# Shaping a nanobody against a halobacterial output domain

Our target is a halobacterial output domain-containing protein from Halolamina, possibly just one domain of it.

Here is the target: MDRDNQGVAERVVGAVATVSGVDPLVLPPLYDAIDPDALDALVEGMTDGEVVFTYAECEITVTAAGVIDVEGSGPATRSAETVPTSN

And here is our starting binder, a nanobody: DVQLVESGGGLVQPGGSLRLSCAASGDISGIKIMGWYRQAPGKQRELVATILSNGVTAYADSVKGRFTISRDNAKNTVYLQMNSLRPEDTAVYYCNANNSYYPYSEDGYWGQGTLVTVSS

Modelled complex:
Amino acid sequence: MDRDNQGVAERVVGAVATVSGVDPLVLPPLYDAIDPDALDALVEGMTDGEVVFTYAECEITVTAAGVIDVEGSGPATRSAETVPTSN
Amino acid sequence: DVQLVESGGGLVQPGGSLRLSCAASGDISGIKIMGWYRQAPGKQRELVATILSNGVTAYADSVKGRFTISRDNAKNTVYLQMNSLRPEDTAVYYCNANNSYYPYSEDGYWGQGTLVTVSS
């Protein structure tokens, strides 16, 4: 069984929670920024490139390789985090 | 039954600019994603840029920073502003619209294409 049973959308929520130092369950719904199915489909279907959007007051960049970069626009935002591309 | 009409292609010198337009008509209420693809002679069709109905965009690495996709929801028209054009941007540019989020899917709607030639 392949290890790609988690979508990029779920990983974005986890990465933002880590940067923000909070439980993922207290973050706003990702759907308010981007349909999670749309994000997963775009990343899965791209050969190169990136998607950029704002979520939970962070600037999110997701590459075609599934690399997630989180940059804050708020006063206490941490630096970008590297997130594993698989599981 | 969606029709896509592209315009704006032409011949331009390197460093120049063009703006492509794609007007969607017909049963467009279900369209979730629109975008631009291109195909150079002897190459596979490749993604250039896409835009979701809520305005989120994605760009191929080769065009990021030079091309901008935008959408006028009232006119159901998507634009591609192409700046700092290079000879390797020469291709037929196709508009795509899709009722699913898989823009590479064979089930989408395609325009007939508009030729962009970048040559000195």
């Amino acid at each position: 069984m392949d290890r790609d049973n988690q979508g990029v959308a779920e990983r974005v929520v986890g990465a933002v929670a880590t940067v923000s130092g909070v439980d993922p369950l207290v973050l706003p719904p990702l759907y308010d920024a981007i349909d999670p199915d749309a994000l997963d489909a775009l990343v899965e279907g791209m050969t190169d490139g990136e998607v950029v959007f704002t979520y939970a007051e962070c600037e999110i960049t997701v590459t075609a390789a599934g690399v997630i970069d989180v940059e804050g626009s708020g006063p206490a935002t941490r630096s970008a985090e590297t997130v594993p591309t698989s599981n | 039954d969606v029709q896509l009409v592209e315009s704006g292609g032409g011949l331009v010198q390197p460093g120049g600019s063009l703006r492509l337009s794609c007007a969607a008509s017909g049963d467009i209420s279900g369209i979730k994603i629109m975008g631009w693809y291109r195909q150079a002679p002897g190459k596979q069709r490749e993604l250039v840029a896409t835009i979701l109905s809520n305005g989120v965009t994605a760009y191929a690495d080769s065009v990021k920073g030079r091309f901008t996709i935008s959408r006028d929801n009232a006119k159901n028209t998507v634009y591609l502003q192409m700046n700092s054009l290079r000879p390797e941007d020469t291709a037929v540019y196709y508009c795509n619209a899709n009722n699913s989020y898989y823009p590479y899917s064979e089930d989408g709607y395609w325009g007939q294409g508009t030729l962009v030639t970048v040559s000195s």

The site on the target includes a helical stretch from Asp37 to Gly45, the loops on either side, and a strand from Glu50 to Phe53. Numbering runs sequentially along each chain, without an antibody scheme.

Every structure and outcome here is computed by a model, not measured. We compare each mutant with the incumbent, the best design so far, beginning with the starting nanobody.

## Y101L + Y102K

We start in the binder's CDR3 loop. Tyr101 hydrogen-bonds to the target's Asp35 and rests on Ala38, while Tyr102 rests on Ala41 and hydrogen-bonds to Glu44. Honestly, the Y101L + Y102K mutant looks like a step backward in the prediction. Leu101 keeps only Ala38, Lys102 finds no lasting partner, and the binder's Asp61 loses a backbone hydrogen bond to the target's Asp48. Giving up both rings probably loosens the hold on the helix.

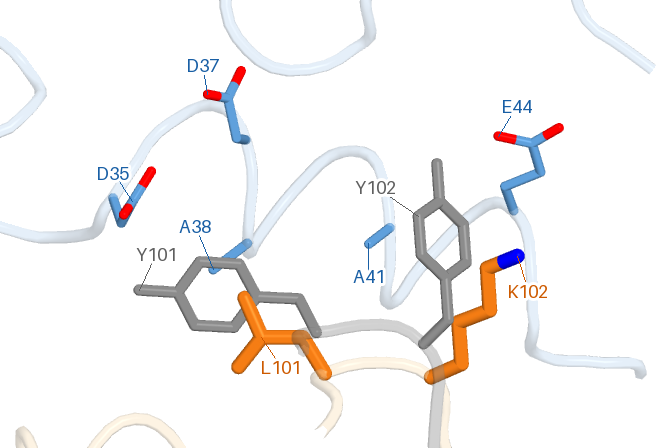
Y101L + Y102K near the target's Asp35, Ala38, Ala41 and Glu44, with old side chains gray, new ones orange and target residues blue. Here and below, any dashes link polar atoms that lie close in one sampled model; the text counts only contacts that most of the models share.

## Y59Q + Y104T

The binder's Tyr59, in CDR2, makes a backbone-to-backbone hydrogen bond with the target's Glu50. Tyr104, in CDR3, has no regular contact. Y59Q + Y104T is likely a wash, by the model's estimate. Gln59 keeps the bond, which needs no particular side chain, and Thr104 stays unengaged. The incumbent stays.

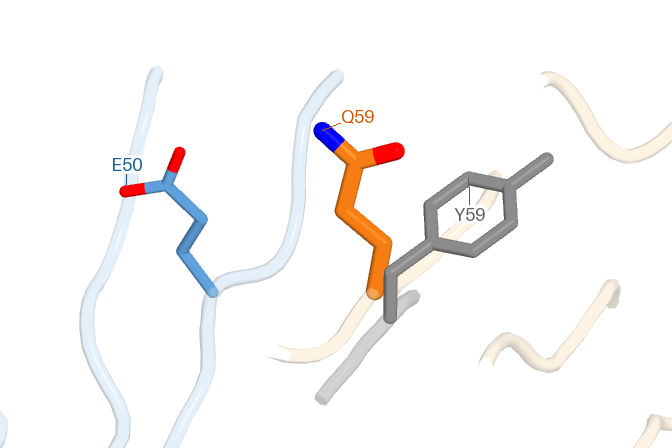
Y59Q beside the target's Glu50.

## N54F + Y102V

Asn54, in the binder's CDR2, hydrogen-bonds to the backbone of the target's Ala33, and Tyr102 meets Ala41 and Glu44. The predicted verdict on N54F + Y102V: an impaired binder. Phe54 only grazes Ala33, and Val102 holds nothing steadily. Neither side chain can hydrogen-bond, which may explain the loss.

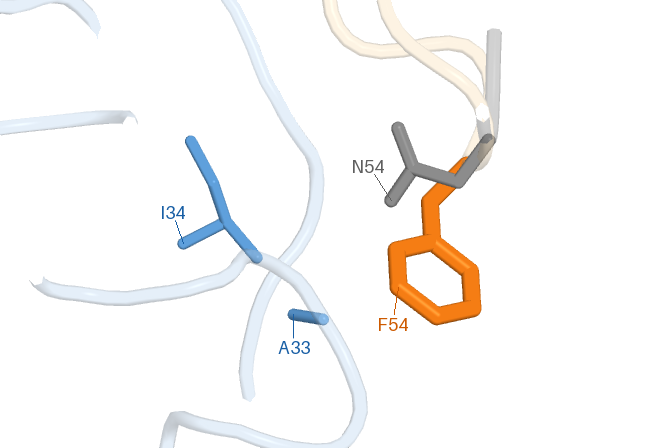
N54F beside the target's Ala33 and Ile34.

## A58R + Y101H

The binder's Ala58, in CDR2, sits against the target's Val51, and Tyr101 meets Asp35 and Ala38. Given A58R + Y101H, the binder is expected to bind far worse. The model cannot place it confidently, so we have no new contacts to read. A long, charged arginine may not fit where alanine did, though histidine could contribute too.

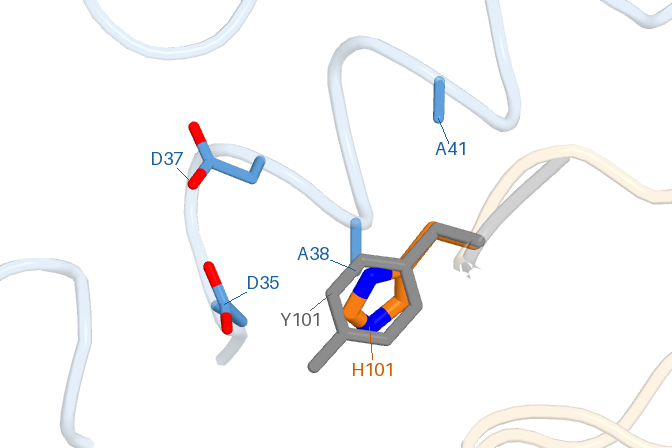
Y101H laid onto the incumbent's pose, near the target's Asp35, Asp37, Ala38 and Ala41.

## N54I + Y101W

These changes replace the binder's Asn54 and Tyr101, hydrogen-bond partners of the target's Ala33 and Asp35. Honestly, the N54I + Y101W mutant looks like a big step backward in the model. No reliable pose emerges. Isoleucine cannot copy asparagine's bond, and tryptophan may be too bulky, but we cannot separate the two.

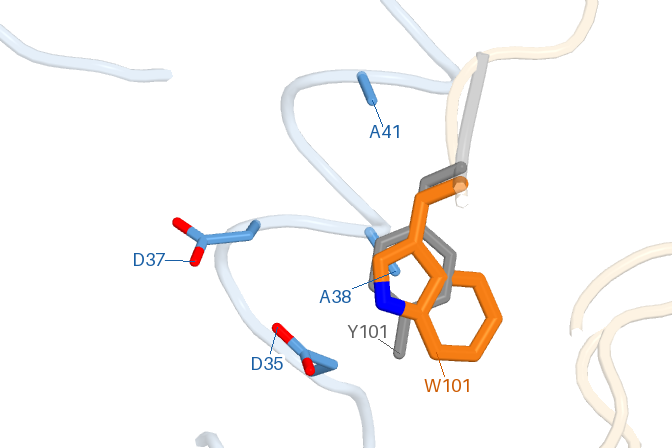
Y101W near the target's Asp35, Asp37, Ala38 and Ala41.

## L52T + Y59L

Leu52, in the binder's CDR2, nestles among the target's Ile34, Ala38 and Leu42, while Tyr59 pairs with Glu50. L52T + Y59L is likely a major predicted setback. The binder's placement becomes uncertain. Since position 59 tolerated glutamine, suspicion falls on threonine, which is short and polar for this hydrophobic patch.

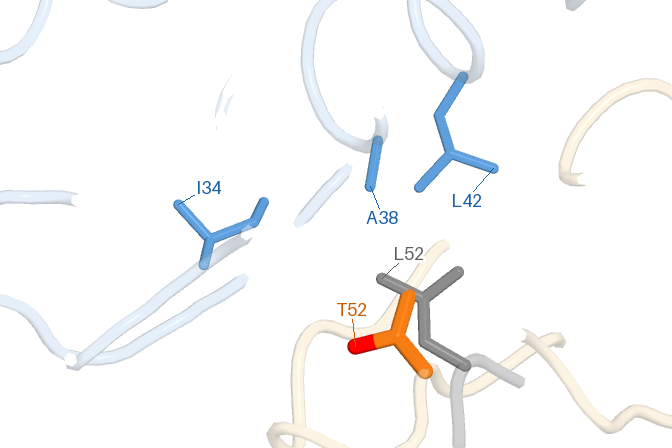
L52T among the target's Ile34, Ala38 and Leu42.

## T57E + Y102G

The binder's Thr57, in CDR2, just brushes the target's Glu50, Val51 and Val52. Tyr102 meets Ala41 and Glu44. For T57E + Y102G, the computed verdict is an impaired binder. Glu57 gains a backbone hydrogen bond with Val52, but Gly102 loses its hold on the helix, and that loss may outweigh the gain.

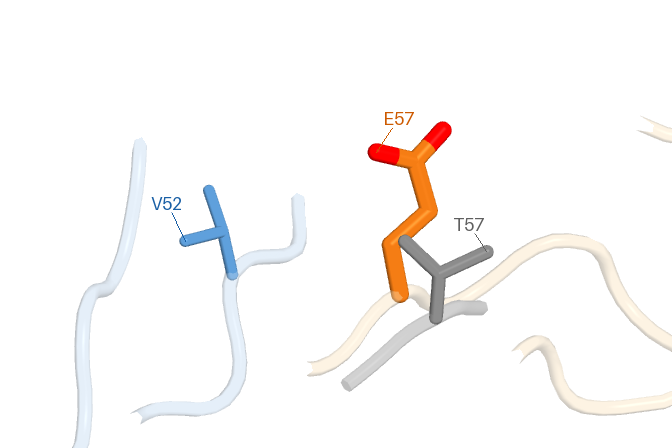
T57E beside the target's Val52.

## A58R + P103Y

The binder's Ala58 lies on the target's Val51, while Pro103, in CDR3, has no consistent partner. If the binder is given A58R + P103Y, it is predicted to bind far worse. There is no trustworthy pose. Arg58 has now had this result with different companions, which suggests crowding against the strand.

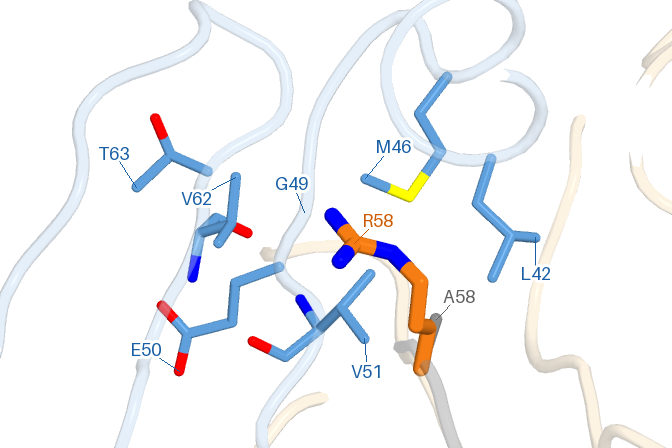
A58R laid onto the incumbent's pose, near the target's Leu42, Met46, Glu50 and Val51.

## Y101V + P103I

Here we change the binder's Tyr101, which meets the target's Asp35 and Ala38, and the unengaged Pro103. Honestly, the modelled Y101V + P103I mutant looks like a step backward. Val101 retains only Ala38, Ile103 adds no contact, and the binder's Asp61 loses its backbone bond to Asp48. Valine probably covers too little of the helix.

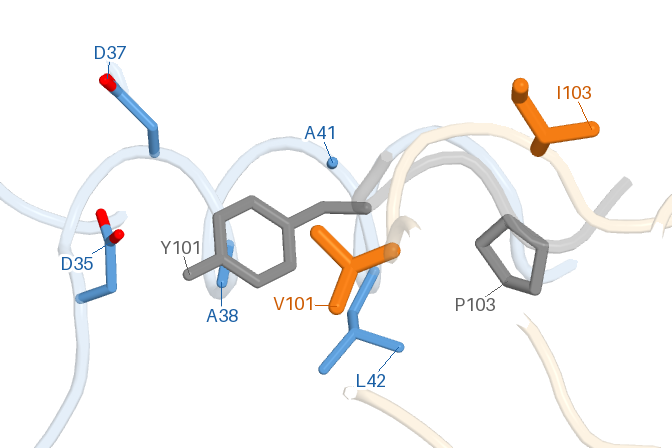
Y101V + P103I near the target's Asp35, Ala38, Ala41 and Leu42.

## L52R + Y101F

The binder's Leu52 fills the patch formed by the target's Ile34, Ala38 and Leu42, and Tyr101 meets Asp35 and Ala38. L52R + Y101F is likely a severe setback, the model says. It finds no convincing arrangement. Phenylalanine removes only a hydroxyl, so a charge pushed into the hydrophobic patch is the likelier cause.

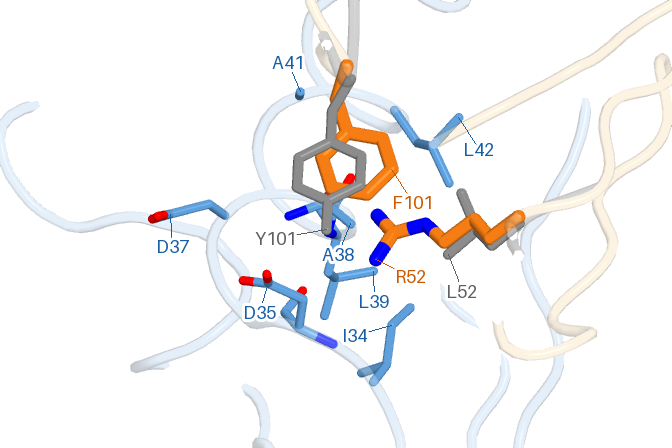
L52R + Y101F laid onto the incumbent's pose, near the target's Ile34, Asp35, Ala38 and Leu42.

## Y101R + Y104G

Again we replace the binder's Tyr101, partner of the target's Asp35 and Ala38, now along with the unengaged Tyr104. The predicted verdict for Y101R + Y104G: an impaired binder. Neither new residue makes lasting contact, and the pose shifts. The binder's Lys32, Ile33 and Thr50 pick up the target's Asp35, Ala38 and Leu42, respectively, but Tyr102 leaves Ala41 and Asp61 loses its backbone bond to Asp48. Nearby acids apparently aren't enough to hold an arginine here.

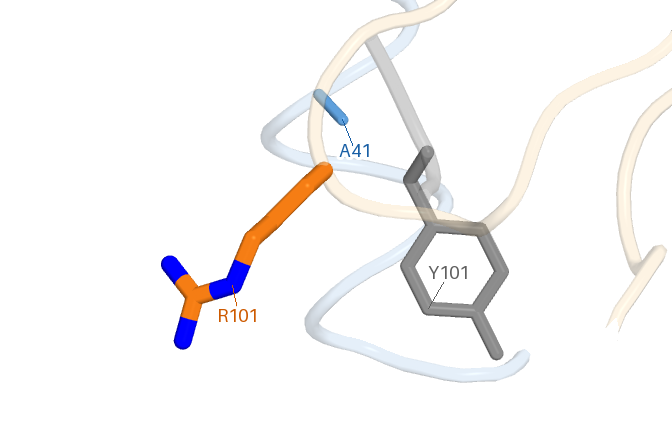
Y101R near the target's Ala41, with the old binder laid onto the new pose.

## I33L + Y101F

Ile33, in the binder's CDR1, scarcely reaches the target's Leu42, and Tyr101 meets Asp35 and Ala38. With I33L + Y101F, the binder is expected to bind better, so this becomes the incumbent.

Leu33 now presses on Leu42, and Phe101 lies across Asp35, Asp37 and Ala38. The binder's Ala58 also gains contact with Met46, and Tyr102 sits closer against Glu44. Better packing seems to outweigh the lost hydrogen bond, though the two changes share the credit.

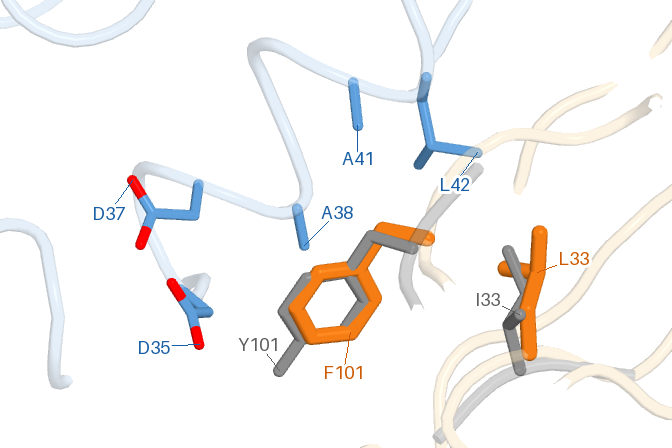
I33L + Y101F near the target's Asp35, Asp37, Ala38 and Leu42.

## L33V + L52Q

Both binder leucines touch the target's Leu42, and Leu52 also meets Ile34 and Ala38. Honestly, the L33V + L52Q mutant looks like a long step backward in the prediction. No dependable pose remains. Shortening one side chain and making the other polar plausibly dismantles the hydrophobic cluster.

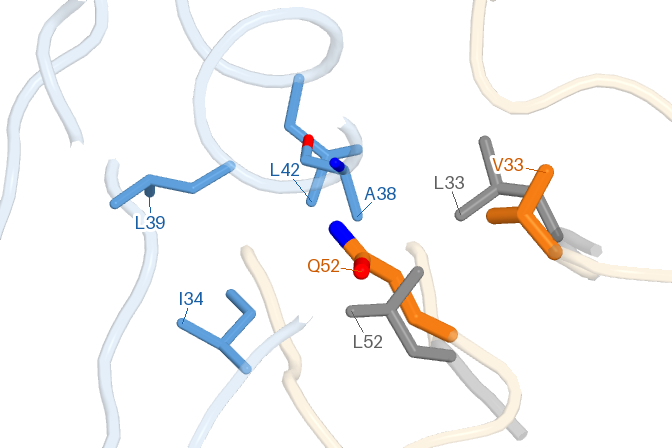
L33V + L52Q laid onto the incumbent's pose, near the target's Ile34, Ala38 and Leu42.

## Y102S + P103R

In the incumbent, Tyr102 meets the target's Ala41 and Glu44, and Pro103 now rests on Leu42 and Gly45. Y102S + P103R is likely a large setback, as computed. Neither replacement stays in contact. The binder's Leu33, Leu47 and Leu52 also lose the target's Leu42, Met46 and Ala38, respectively, which suggests this loop helps seat the whole interface.

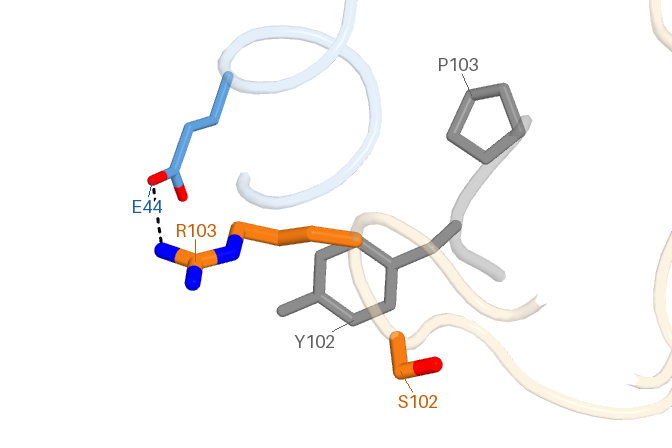
Y102S + P103R near the target's Glu44, with the old binder laid onto the new pose.

## A58Q + Y102S

The binder's Ala58 touches the target's Met46 and Val51, and Tyr102 touches Ala41 and Glu44. The modelled verdict on A58Q + Y102S: a badly impaired binder. Its position is unresolved. Glutamine may crowd the strand as arginine seemed to, but Ser102 is also suspect.

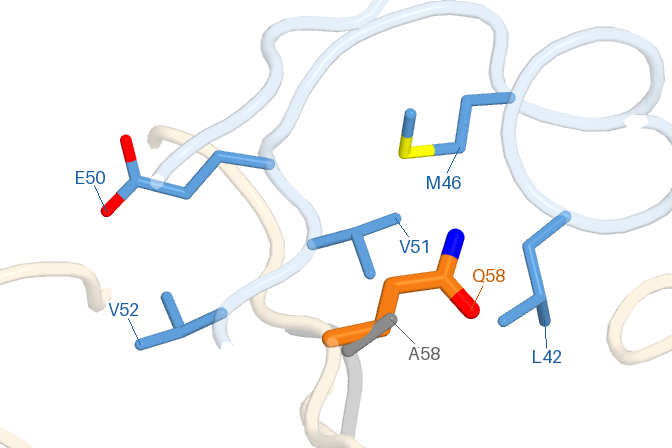
A58Q near the target's Leu42, Met46, Glu50 and Val51.

## F101I + Y102V

The binder's Phe101 covers the target's Asp35, Asp37 and Ala38, with Tyr102 alongside on Ala41 and Glu44. Given F101I + Y102V, it is predicted to bind far worse. Ile101 trades Asp35 for Ala41, which Val102 hardly reaches. The binder's Leu33 loses Leu42, and Asp61 loses Asp48. These short, branched side chains seem poor substitutes for the rings.

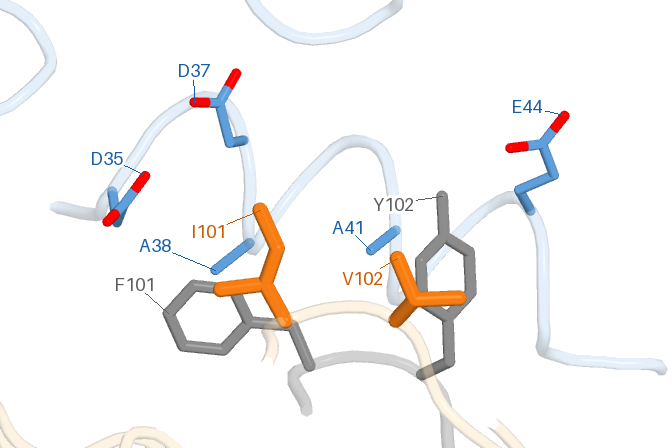
F101I + Y102V near the target's Asp35, Asp37, Ala38, Ala41 and Glu44.

## F101L + Y102S

We take the same binder pair, spanning the target's Asp35 to Glu44. Honestly, the F101L + Y102S mutant looks like a major predicted step backward. Leu101 keeps Asp37 and Ala38, while Ser102 only skims Ala41. The binder's Tyr104 gains Gly45 and Met46, and Asp61 gains Gly49, but Leu33 and Leu47 lose their partners. The smaller residues probably let the binder slip.

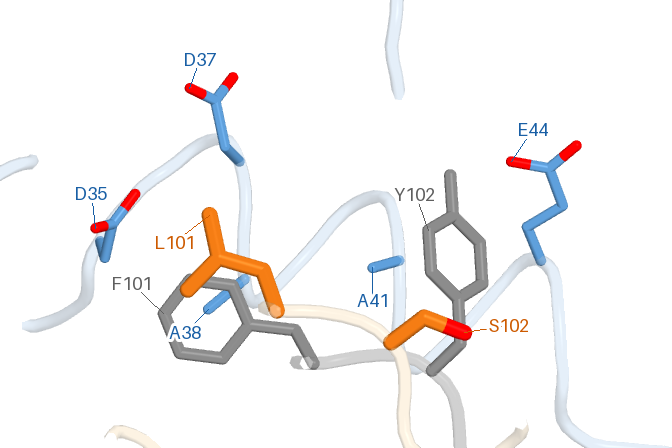
F101L + Y102S near the target's Asp35, Asp37, Ala38, Ala41 and Glu44.

## Y59R + Y102K

The binder's Tyr59 pairs through its backbone with the target's Glu50, and Tyr102 meets Ala41 and Glu44. Y59R + Y102K is likely an improvement, according to the model, and becomes the incumbent.

Arg59 keeps the backbone bond, adds a salt bridge to Glu50 and leans on Val52. Lys102 lies against Gly45. Positive charge plausibly suits this acidic surface. Yet Lys102 fared worse beside Leu101, so its value may depend on its neighbors.

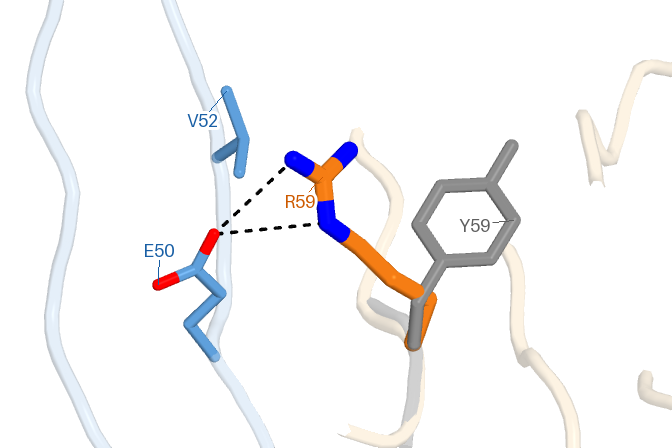
Y59R beside the target's Glu50 and Val52.

## T57P + R59Y

The binder's Thr57 now shares a backbone hydrogen bond with the target's Val52, while Arg59 engages Glu50 and Val52. The predicted verdict for T57P + R59Y: an improved binder, and our new incumbent.

Both backbone bonds survive, but the restored Tyr59 gives up the salt bridge and the Val52 packing. These contacts don't explain the gain. Proline can still accept a hydrogen bond through its carbonyl, and it may stiffen the backbone in a suitable shape.

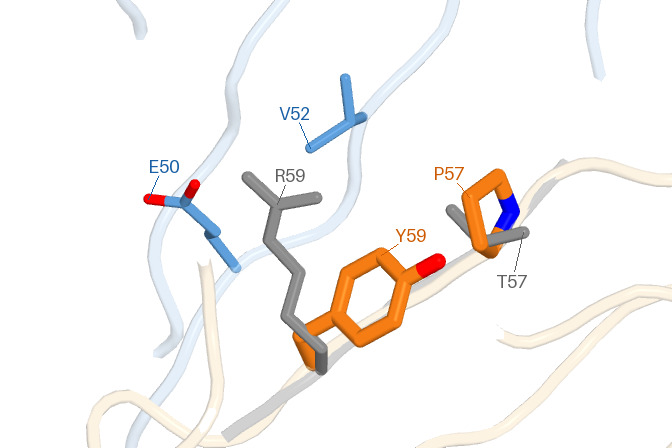
T57P + R59Y beside the target's Glu50 and Val52.

## I33L + T57P + Y101F + Y102K

These changes make up the best design overall, predicted to bind far better than the start, with a confidently modelled interface. In it, the binder's Lys102 also forms a salt bridge with the target's Glu44.

Its sequence is: DVQLVESGGGLVQPGGSLRLSCAASGDISGIKLMGWYRQAPGKQRELVATILSNGVPAYADSVKGRFTISRDNAKNTVYLQMNSLRPEDTAVYYCNANNSFKPYSEDGYWGQGTLVTVSS

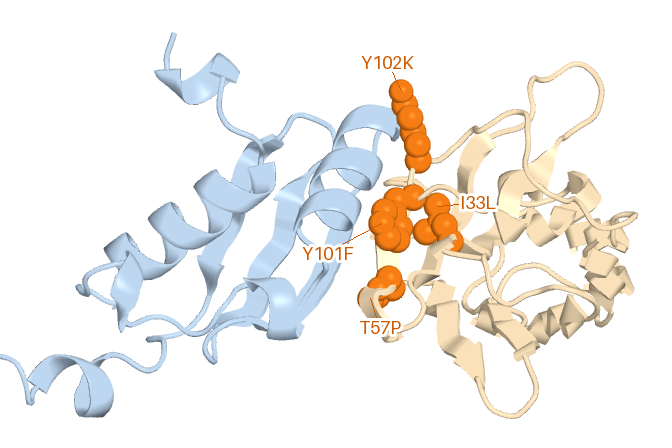
The final complex, with the target pale blue, the binder pale orange and the side chains that differ from the start as orange spheres.

So what does this target want? Remembering that the changes came in pairs, the predictions favor hydrophobic packing on its helix. The binder's Leu33, Leu52 and Pro103 gather around the target's Leu42, and Phe101 covers Asp35, Asp37 and Ala38. Position 102 does best with a long side chain that reaches Glu44, either tyrosine or, in the right setting, lysine.

Along the target's strand, they favor backbone pairing from binder positions 57 and 59, with proline at 57, a small alanine at 58 and some freedom at 59. Asn54 bonds to the target's Ala33. Left unchanged throughout, and so untested, the binder's Leu47, Val56, Asp61 and Lys64 meet Met46, Phe53, Asp48 and Glu50, respectively.

The predictions argue against polar or charged residues at binder position 52, hydrophobic replacements at 54, bulk at 58, nonaromatic residues at 101 and short side chains at 102.